# Tuning a minibinder against a bacterial redox-active protein

The surface covered by the binder combined a helical stretch of the target, a bacterial redox-active protein, with neighbouring loops rich in proline and glycine. The effects described here come from predicted structures rather than measurements, and real binding may differ.

Target sequence: MDQKELIQKRISVYYWQDDINCAAASLKVLGEICNVTICDQVIDAATGMHGAGEYGAQCGLVEGPLMFLGIWGRNRRHADREIAGWCHAFARQFEERFHSLLCRELRPRGFGPHNPGHPCECLTCNAIALAVEFVAALDGRKYHVS

Starting binder, 78 residues: SAKEYIRRLLLRVYKKNPKAGVEEMIKLSFAQLKREGETEADQEALIQFARMLSERLGRRPKIEEKEFLELLKEFMAQ

A model of the two together, with the target as the first chain:
Amino acid sequence: MDQKELIQKRISVYYWQDDINCAAASLKVLGEICNVTICDQVIDAATGMHGAGEYGAQCGLVEGPLMFLGIWGRNRRHADREIAGWCHAFARQFEERFHSLLCRELRPRGFGPHNPGHPCECLTCNAIALAVEFVAALDGRKYHVS
Amino acid sequence: SAKEYIRRLLLRVYKKNPKAGVEEMIKLSFAQLKREGETEADQEALIQFARMLSERLGRRPKIEEKEFLELLKEFMAQ
């Protein structure tokens, strides 16, 4: 199973079966692919990170990877400035690829009860793939998907 | 077939919860699948229905029986 298929399969379960938000889902999938344990309290902290609880602020697909980079970098004893530099670079790459950092601009049909649940499923898979490539470049290797 | 099993499961859940909306129906159906012993094929089939239900009805607080039966028919035809 290639990495794209693995990500899509994991996200479909996290969204439809477990009903968790994009920030939490991205943390979980990044942890699985990069072999980093994500403690429950980190997932709890991500509870409102989906555009600030659907306020439409920063996308949870930015927030999750930023939180992950902190964990990943600290596990490898990197300094605060270096980790912040990675987060800055990731946010820039995300904005270049997807043309915004904001939930209200990225969400396909906006907000409201008439909109489907988890409308960003496709974006989620693409954003997580970007994050995996970003981490792999920092680590100097490619992650296995099988 | 996983689709036929999921069709029957969805009918049972809906009949027990005729006032359930989209989000509650999805939650109750996955809970029921877990109790009955899910296979990967069953899980995938239910995810397919959940995605279709959400796309067609959004987060509607109640699903009318006619709508539900029509969506089940569409699900089986895919």
């Amino acid at each position: 199973m290639d990495q794209k298929e693995l990500i899509q399969k994991r996200i479909s379960v996290y969204y439809w079966q477990d009903d968790i938000n994009c920030a939490a889902a991205s943390l979980k999938v990044l942890g699985e692919i990069c072999n980093v344990t994500i403690c429950d309290q980190v997932i709890d902290a991500a509870t409102g990170m989906h555009g600030a609880g659907e306020y439409g602020a920063q996308c949870g697909l930015v927030e999750g990877p930023l939180m992950f980079l902190g964990i990943w970098g600290r596990n490898r004893r990197h300094a605060d400035r270096e980790i912040a530099g990675w987060c800055h670079a990731f946010a820039r790459q995300f904005e270049e690829r997807f043309h915004s950092l904001l939930c209200r601009e990225l969400r396909p049909r906006g907000f409201g009860p008439h909109n489907p649940g988890h409308p960003c499923e496709c974006l989620t898979c693409n954003a997580i793939a970007l994050a995996v490539e970003f981490v792999a470049a920092l680590d100097g290797r490619k992650y296995h998907v099988s | 077939s996983a689709k036929e099993y999921i069709r029957r499961l969805l009918l049972r859940v809906y009949k027990k919860n005729p006032k359930a909306g989209v989000e509650e129906m999805i939650k109750l159906s996955f809970a029921q699948l877990k109790r009955e012993g899910e296979t990967e094929a069953d899980q995938e089939a239910l995810i397919q229905f959940a995605r279709m239900l959400s796309e067609r009805l959004g987060r509607r607080p109640k699903i009318e029986e006619k709508e539900f039966l029509e969506l089940l028919k569409e699900f089986m035809a895919q």

The target's helical stretch presented K9, S12, V13, W16 and Q17, with E121 and the R107–G117 loop alongside. The binder met this surface mainly with its third helix, helped by F30 in helix 2 and R59 in a loop. Each trial was compared with the baseline, the best design up to that point.

## Trial 1: L71→V

The binder bearing L71→V was predicted to engage the target more tightly than the starting design. Neither side chain at this helix 4 position made steady contact with the target, so the contacts did not explain the gain. The swap entered the baseline.

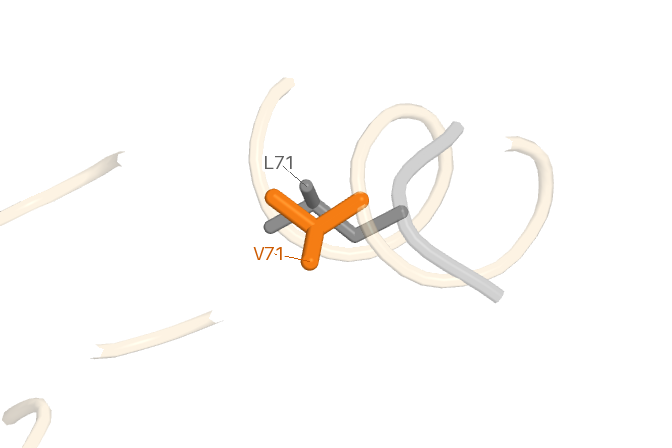
L71→V, with no target residue near enough to draw; close-ups show old side chains in gray, new ones in orange and target residues in blue. Each close-up shows one of several predicted models, with close polar atoms joined by dashes; the description keeps to bonds found in a majority of the models.

## Trial 2: R51→I

The R51→I variant was set against the baseline, and its predicted binding was far inferior. In helix 3, R51 had lain against target W16 and formed a salt bridge with target E121. Isoleucine offers neither arginine's reach nor its charge, which may explain why the variant could not be placed reliably on the target. R51 stayed.

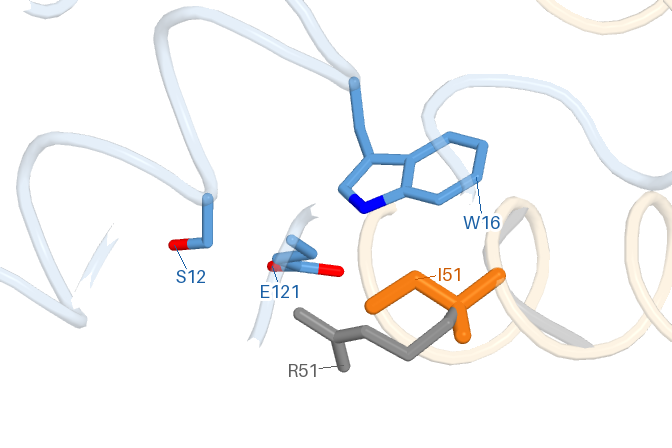
R51→I laid onto the earlier pose, with target S12, W16 and E121.

## Trial 3: L57→P

L57→P sharply lowered predicted affinity, left the binding orientation uncertain and was dropped. L57 had only grazed target P113, so little direct contact was at stake. More probably, proline, which lacks a backbone NH, distorted the end of helix 3.

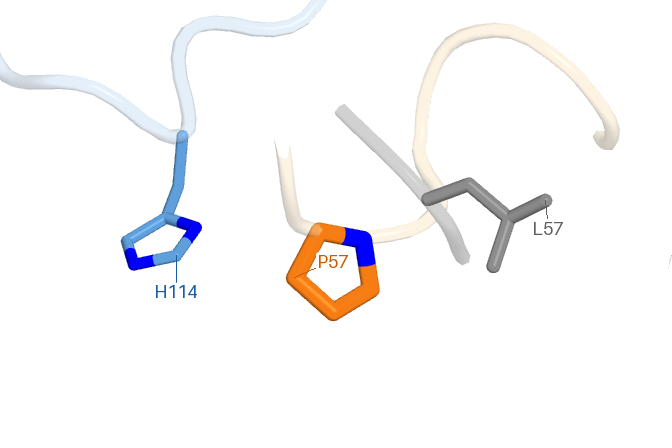
L57→P beside target H114.

## Trial 4: Q43→E

Against the target, the Q43→E variant was predicted to perform far worse than the baseline. Q43, in helix 3, had rested on target Q17 and hydrogen-bonded to it. Glutamate has nearly the same shape, but is charged and cannot donate a hydrogen bond. Either difference could explain why no dependable complex emerged, and glutamine was retained.

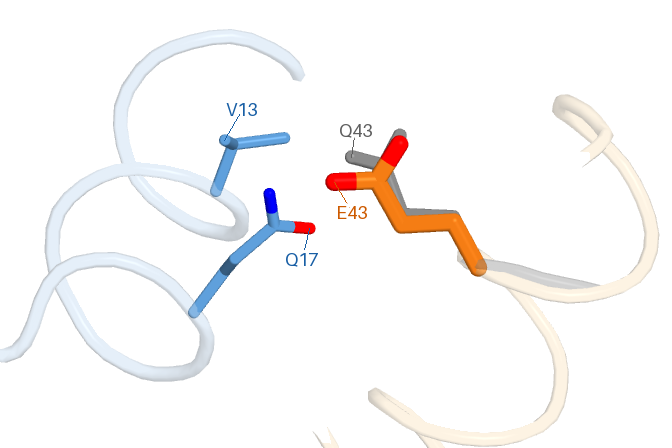
Q43→E laid onto the earlier pose, with target V13 and Q17.

## Trial 5: R51→F

Introduced into the baseline, R51→F severely impaired modelled binding and was rejected. An aromatic ring might in principle stack on target W16, but it cannot replace the salt bridge to target E121. As with isoleucine, the model found no convincing arrangement.

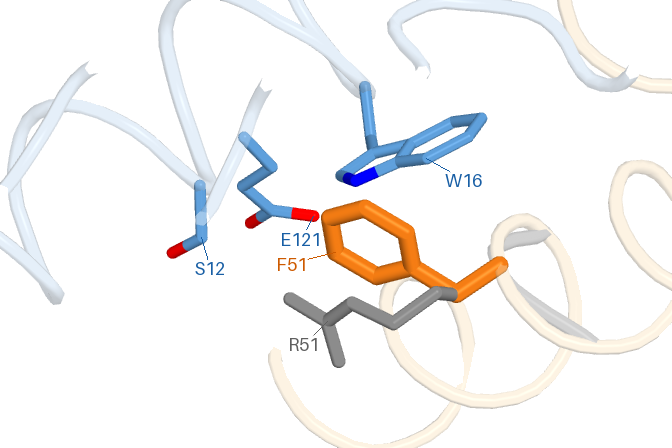
R51→F laid onto the earlier pose, with target S12, W16 and E121.

## Trial 6: F30→L/E40→N/E44→R

The binder bearing F30→L/E40→N/E44→R was expected to hold the target far less tightly than the baseline. F30 had covered target W16 and Q17, while E40 paired with target K9 and E44 by now only brushed it. Losing the ring and putting a positive charge near that lysine could both have hurt, but the position of the variant was uncertain and no swap was isolated. None was kept.

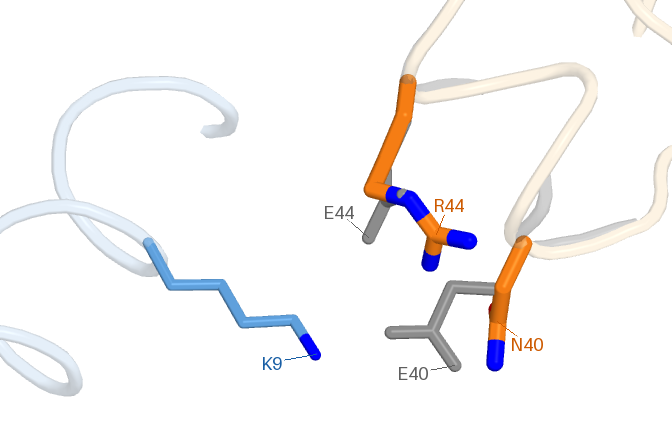
E40→N/E44→R laid onto the earlier pose, with target K9.

## Trial 7: S54→G

Predicted binding of the S54→G variant was far inferior to that of the baseline. In helix 3, S54 had nestled against target W16 and P116 and hydrogen-bonded to the backbone of target G117. Glycine lost that bond and scarcely reached either ring, while binder I26 came away from W16. The serine, apparently both filler and polar anchor, remained.

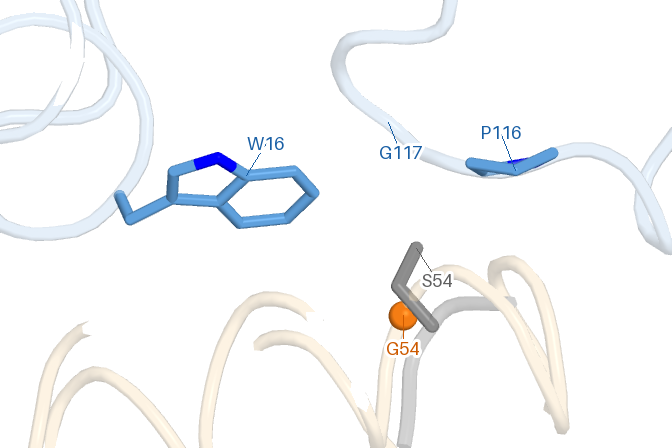
S54→G among target W16, P116 and G117.

## Trial 8: E23→Q/E44→D/L57→F

E23→Q/E44→D/L57→F raised predicted affinity. The shorter D44 formed a salt bridge with target K9, which E44 had only skimmed. Q23, in helix 2, came into faint contact with target D19, and F57 made no steady contact. Elsewhere, binder R59 paired with D19, while binder I26, F30 and A50 lost their packing on target W16. The new charge pairs may have outweighed those losses, though no single swap could be credited. All three joined the baseline.

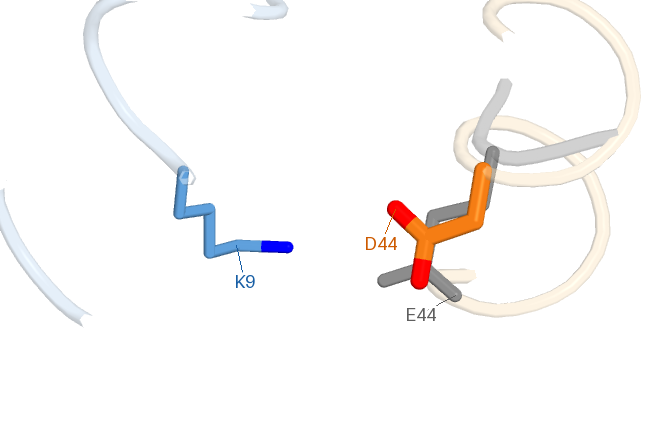
E44→D beside target K9.

## Trial 9: E38→M

The E38→M variant outperformed the baseline in the prediction and replaced it. Both side chains at this loop position merely grazed target Q17, suggesting an indirect effect. Binder F30 and A50 regained their packing on target W16, and binder K34 settled against Q17, although binder R59 lost its bridge to target D19.

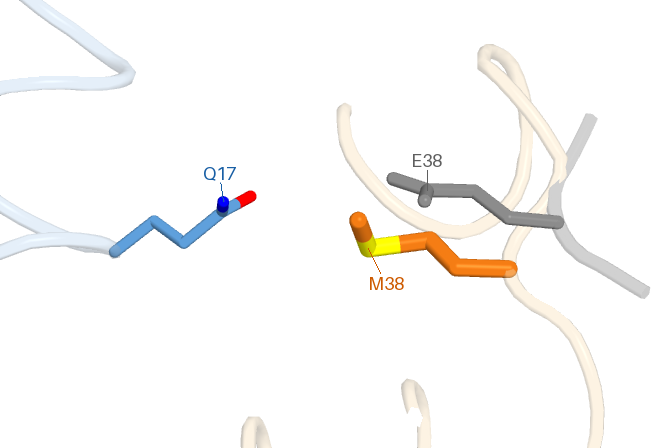
E38→M beside target Q17.

## Trial 10: F30→N

F30→N impaired modelled binding and was not adopted. Asparagine still lay against target Q17, but exchanged packing on target W16 for a hydrogen bond to its backbone. That bond was probably poor compensation for a broad nonpolar contact.

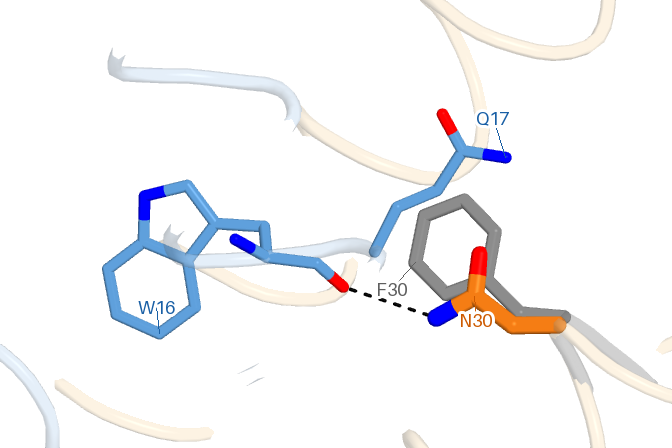
F30→N with target W16 and Q17.

## Trial 11: F57→S

The binder bearing F57→S was predicted to engage the target about as tightly as the baseline. F57 had lightly touched target P113 and H114, and serine just reached P113. Side-chain size seemed to matter little here, consistent with a backbone explanation for the proline result. The baseline kept F57.

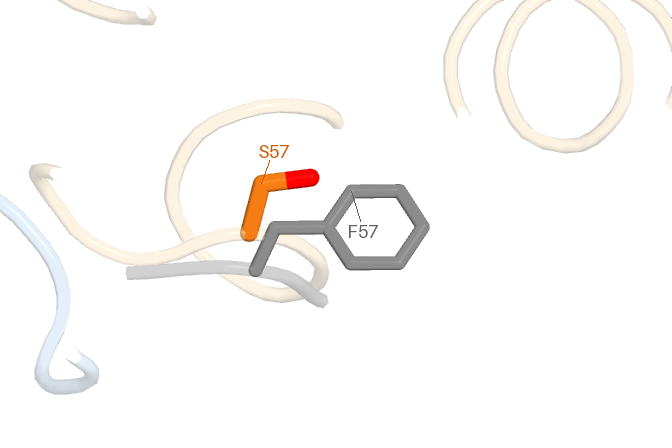
F57→S, with no target residue near enough to draw.

## Trial 12: Q43→L

The Q43→L variant showed far weaker predicted binding than the baseline and was discarded. By this stage Q43 hydrogen-bonded to both K9 and Q17 of the target. Leucine could bond to neither and made only glancing contact with target V13 and Q17. Together with the glutamate result, this suggested a need for a neutral but polar group.

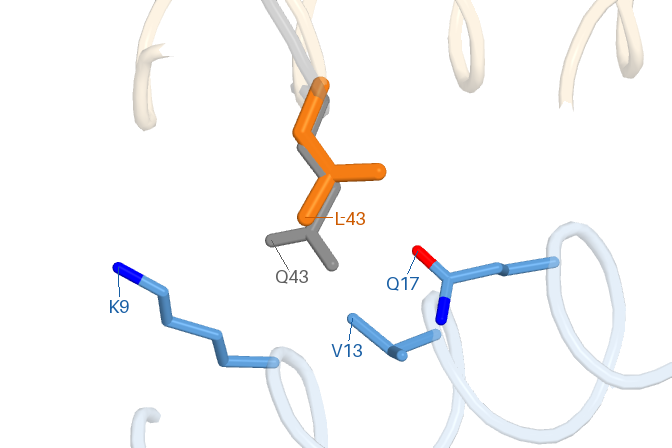
Q43→L with target K9, V13 and Q17.

## Trial 13: Q43→Y/S54→A/E55→R

Q43→Y/S54→A/E55→R greatly lowered predicted affinity. Y43 leaned on target Q17 without the glutamine's hydrogen bonds, and A54 kept contact with target W16 but lost the bond to target G117. Reversing the charge at binder position 55 traded a salt bridge with target R109 for one with target E121. Binder K34 also left Q17. The lost hydrogen bonds were plausible causes, but the effects could not be separated, and the baseline stood.

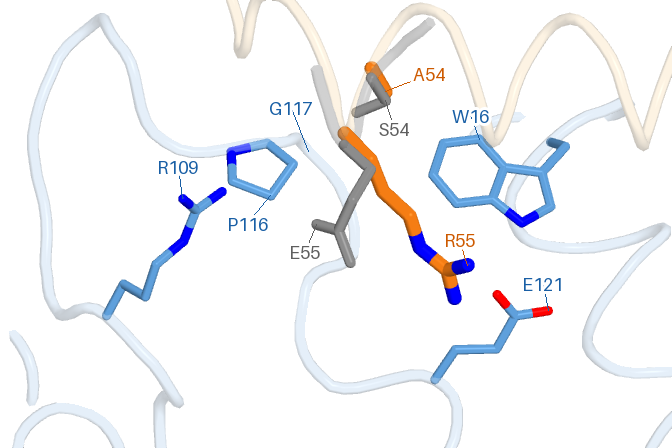
S54→A/E55→R with target W16, R109, P116, G117 and E121.

## Trial 14: Q43→F/E55→D/G58→K

The Q43→F/E55→D/G58→K variant was predicted to perform far worse than the baseline, with no trustworthy binding orientation. Phenylalanine could not reproduce the hydrogen bonds of Q43, and aspartate shortened the side chain that had reached target R109. Lysine added bulk where the binder's loop glycine had skirted target P113–P116. Any of these could have contributed, and all were dropped.

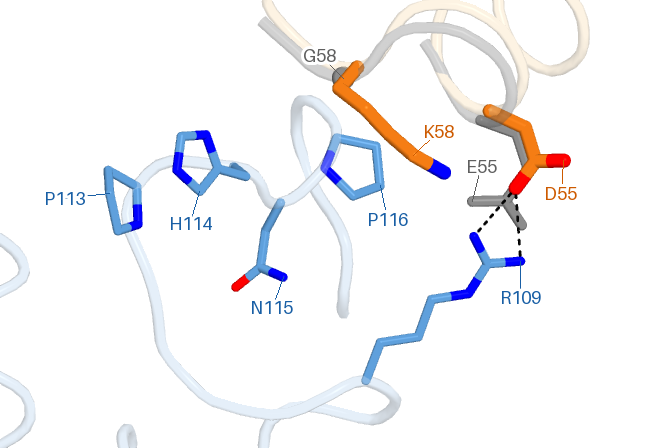
E55→D/G58→K with target R109 and P113–P116.

## Trial 15: K34→S/E40→I/S54→V

K34→S/E40→I/S54→V strongly impaired modelled binding. S34 lost the lysine's contact with target Q17, while I40, like E40, only brushed target K9. V54 fitted against target W16, P116 and G117 but had no hydroxyl to bond with the backbone. Binder A50 also left W16, and binder R59 lost its backbone hydrogen bond to target P113. The branched valine may have disturbed the fit, though it was not tested alone. The set was rejected.

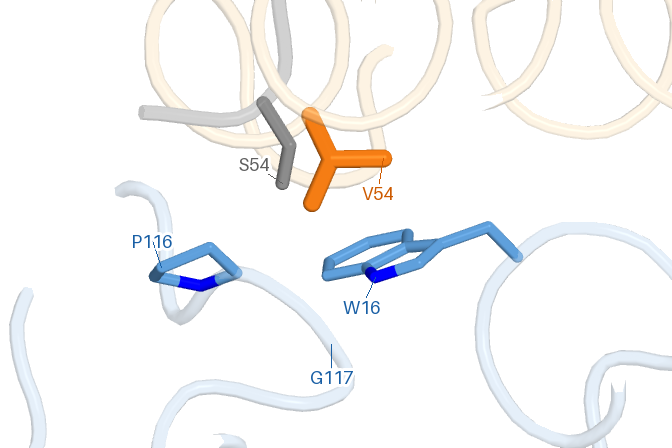
S54→V among target W16, P116 and G117.

## Trial 16: R51→Y

The binder bearing R51→Y was expected to engage the target far less tightly than the baseline, so arginine stayed. Tyrosine preserved packing on target W16 but lost the salt bridge to target E121. All three replacements for R51 lacked its positive charge, suggesting that packing alone was insufficient.

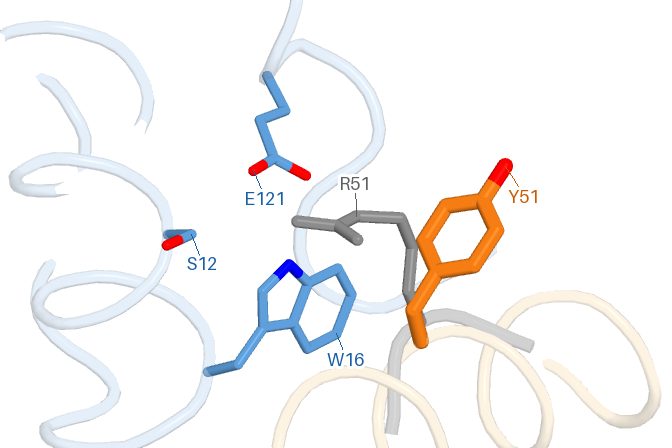
R51→Y with target S12, W16 and E121.

## The final design

The best design came from trial 9 and carried E23→Q/E38→M/E44→D/L57→F/L71→V. It was predicted to bind far better than the starting design, with a confidently modelled interface.

Final sequence: SAKEYIRRLLLRVYKKNPKAGVQEMIKLSFAQLKREGMTEADQDALIQFARMLSERFGRRPKIEEKEFLEVLKEFMAQ

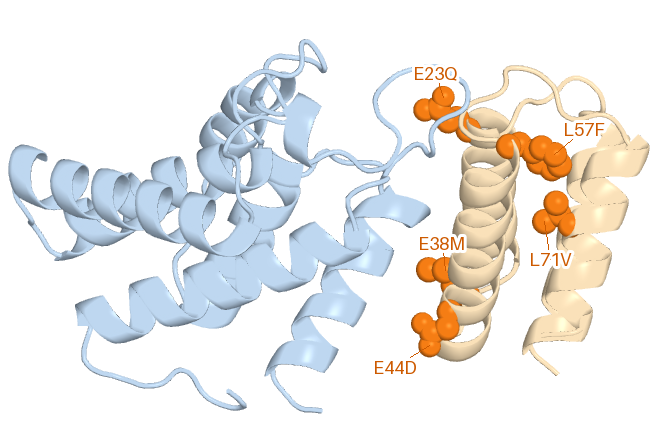
The final complex, with the target in pale blue, the binder in pale orange and side chains that differ from the start as orange spheres.

## What this target wants from a binder

The predictions favored nonpolar cover for target W16, supplied by binder F30, I47 and A50, with precise polar partners around it. The best-supported choices in the binder were a neutral amide, Q43, for target K9 and Q17; a small hydroxyl, S54, for the target G117 backbone; and a long positive side chain, R51, crossing W16 to target E121. At the edges, binder D44 and E55 complemented target K9 and R109, and binder R59 paired with target E54, although these contacts were not tested in isolation.

The predictions disfavored trading those central polar groups for hydrophobic ones, placing an acid at binder position 43 or replacing F30 with a small polar residue. Binder position 57 accepted large or small side chains, but not proline. Swaps with little or no direct contact, as at binder positions 38 and 71, were worth exploring once the central contacts were in place.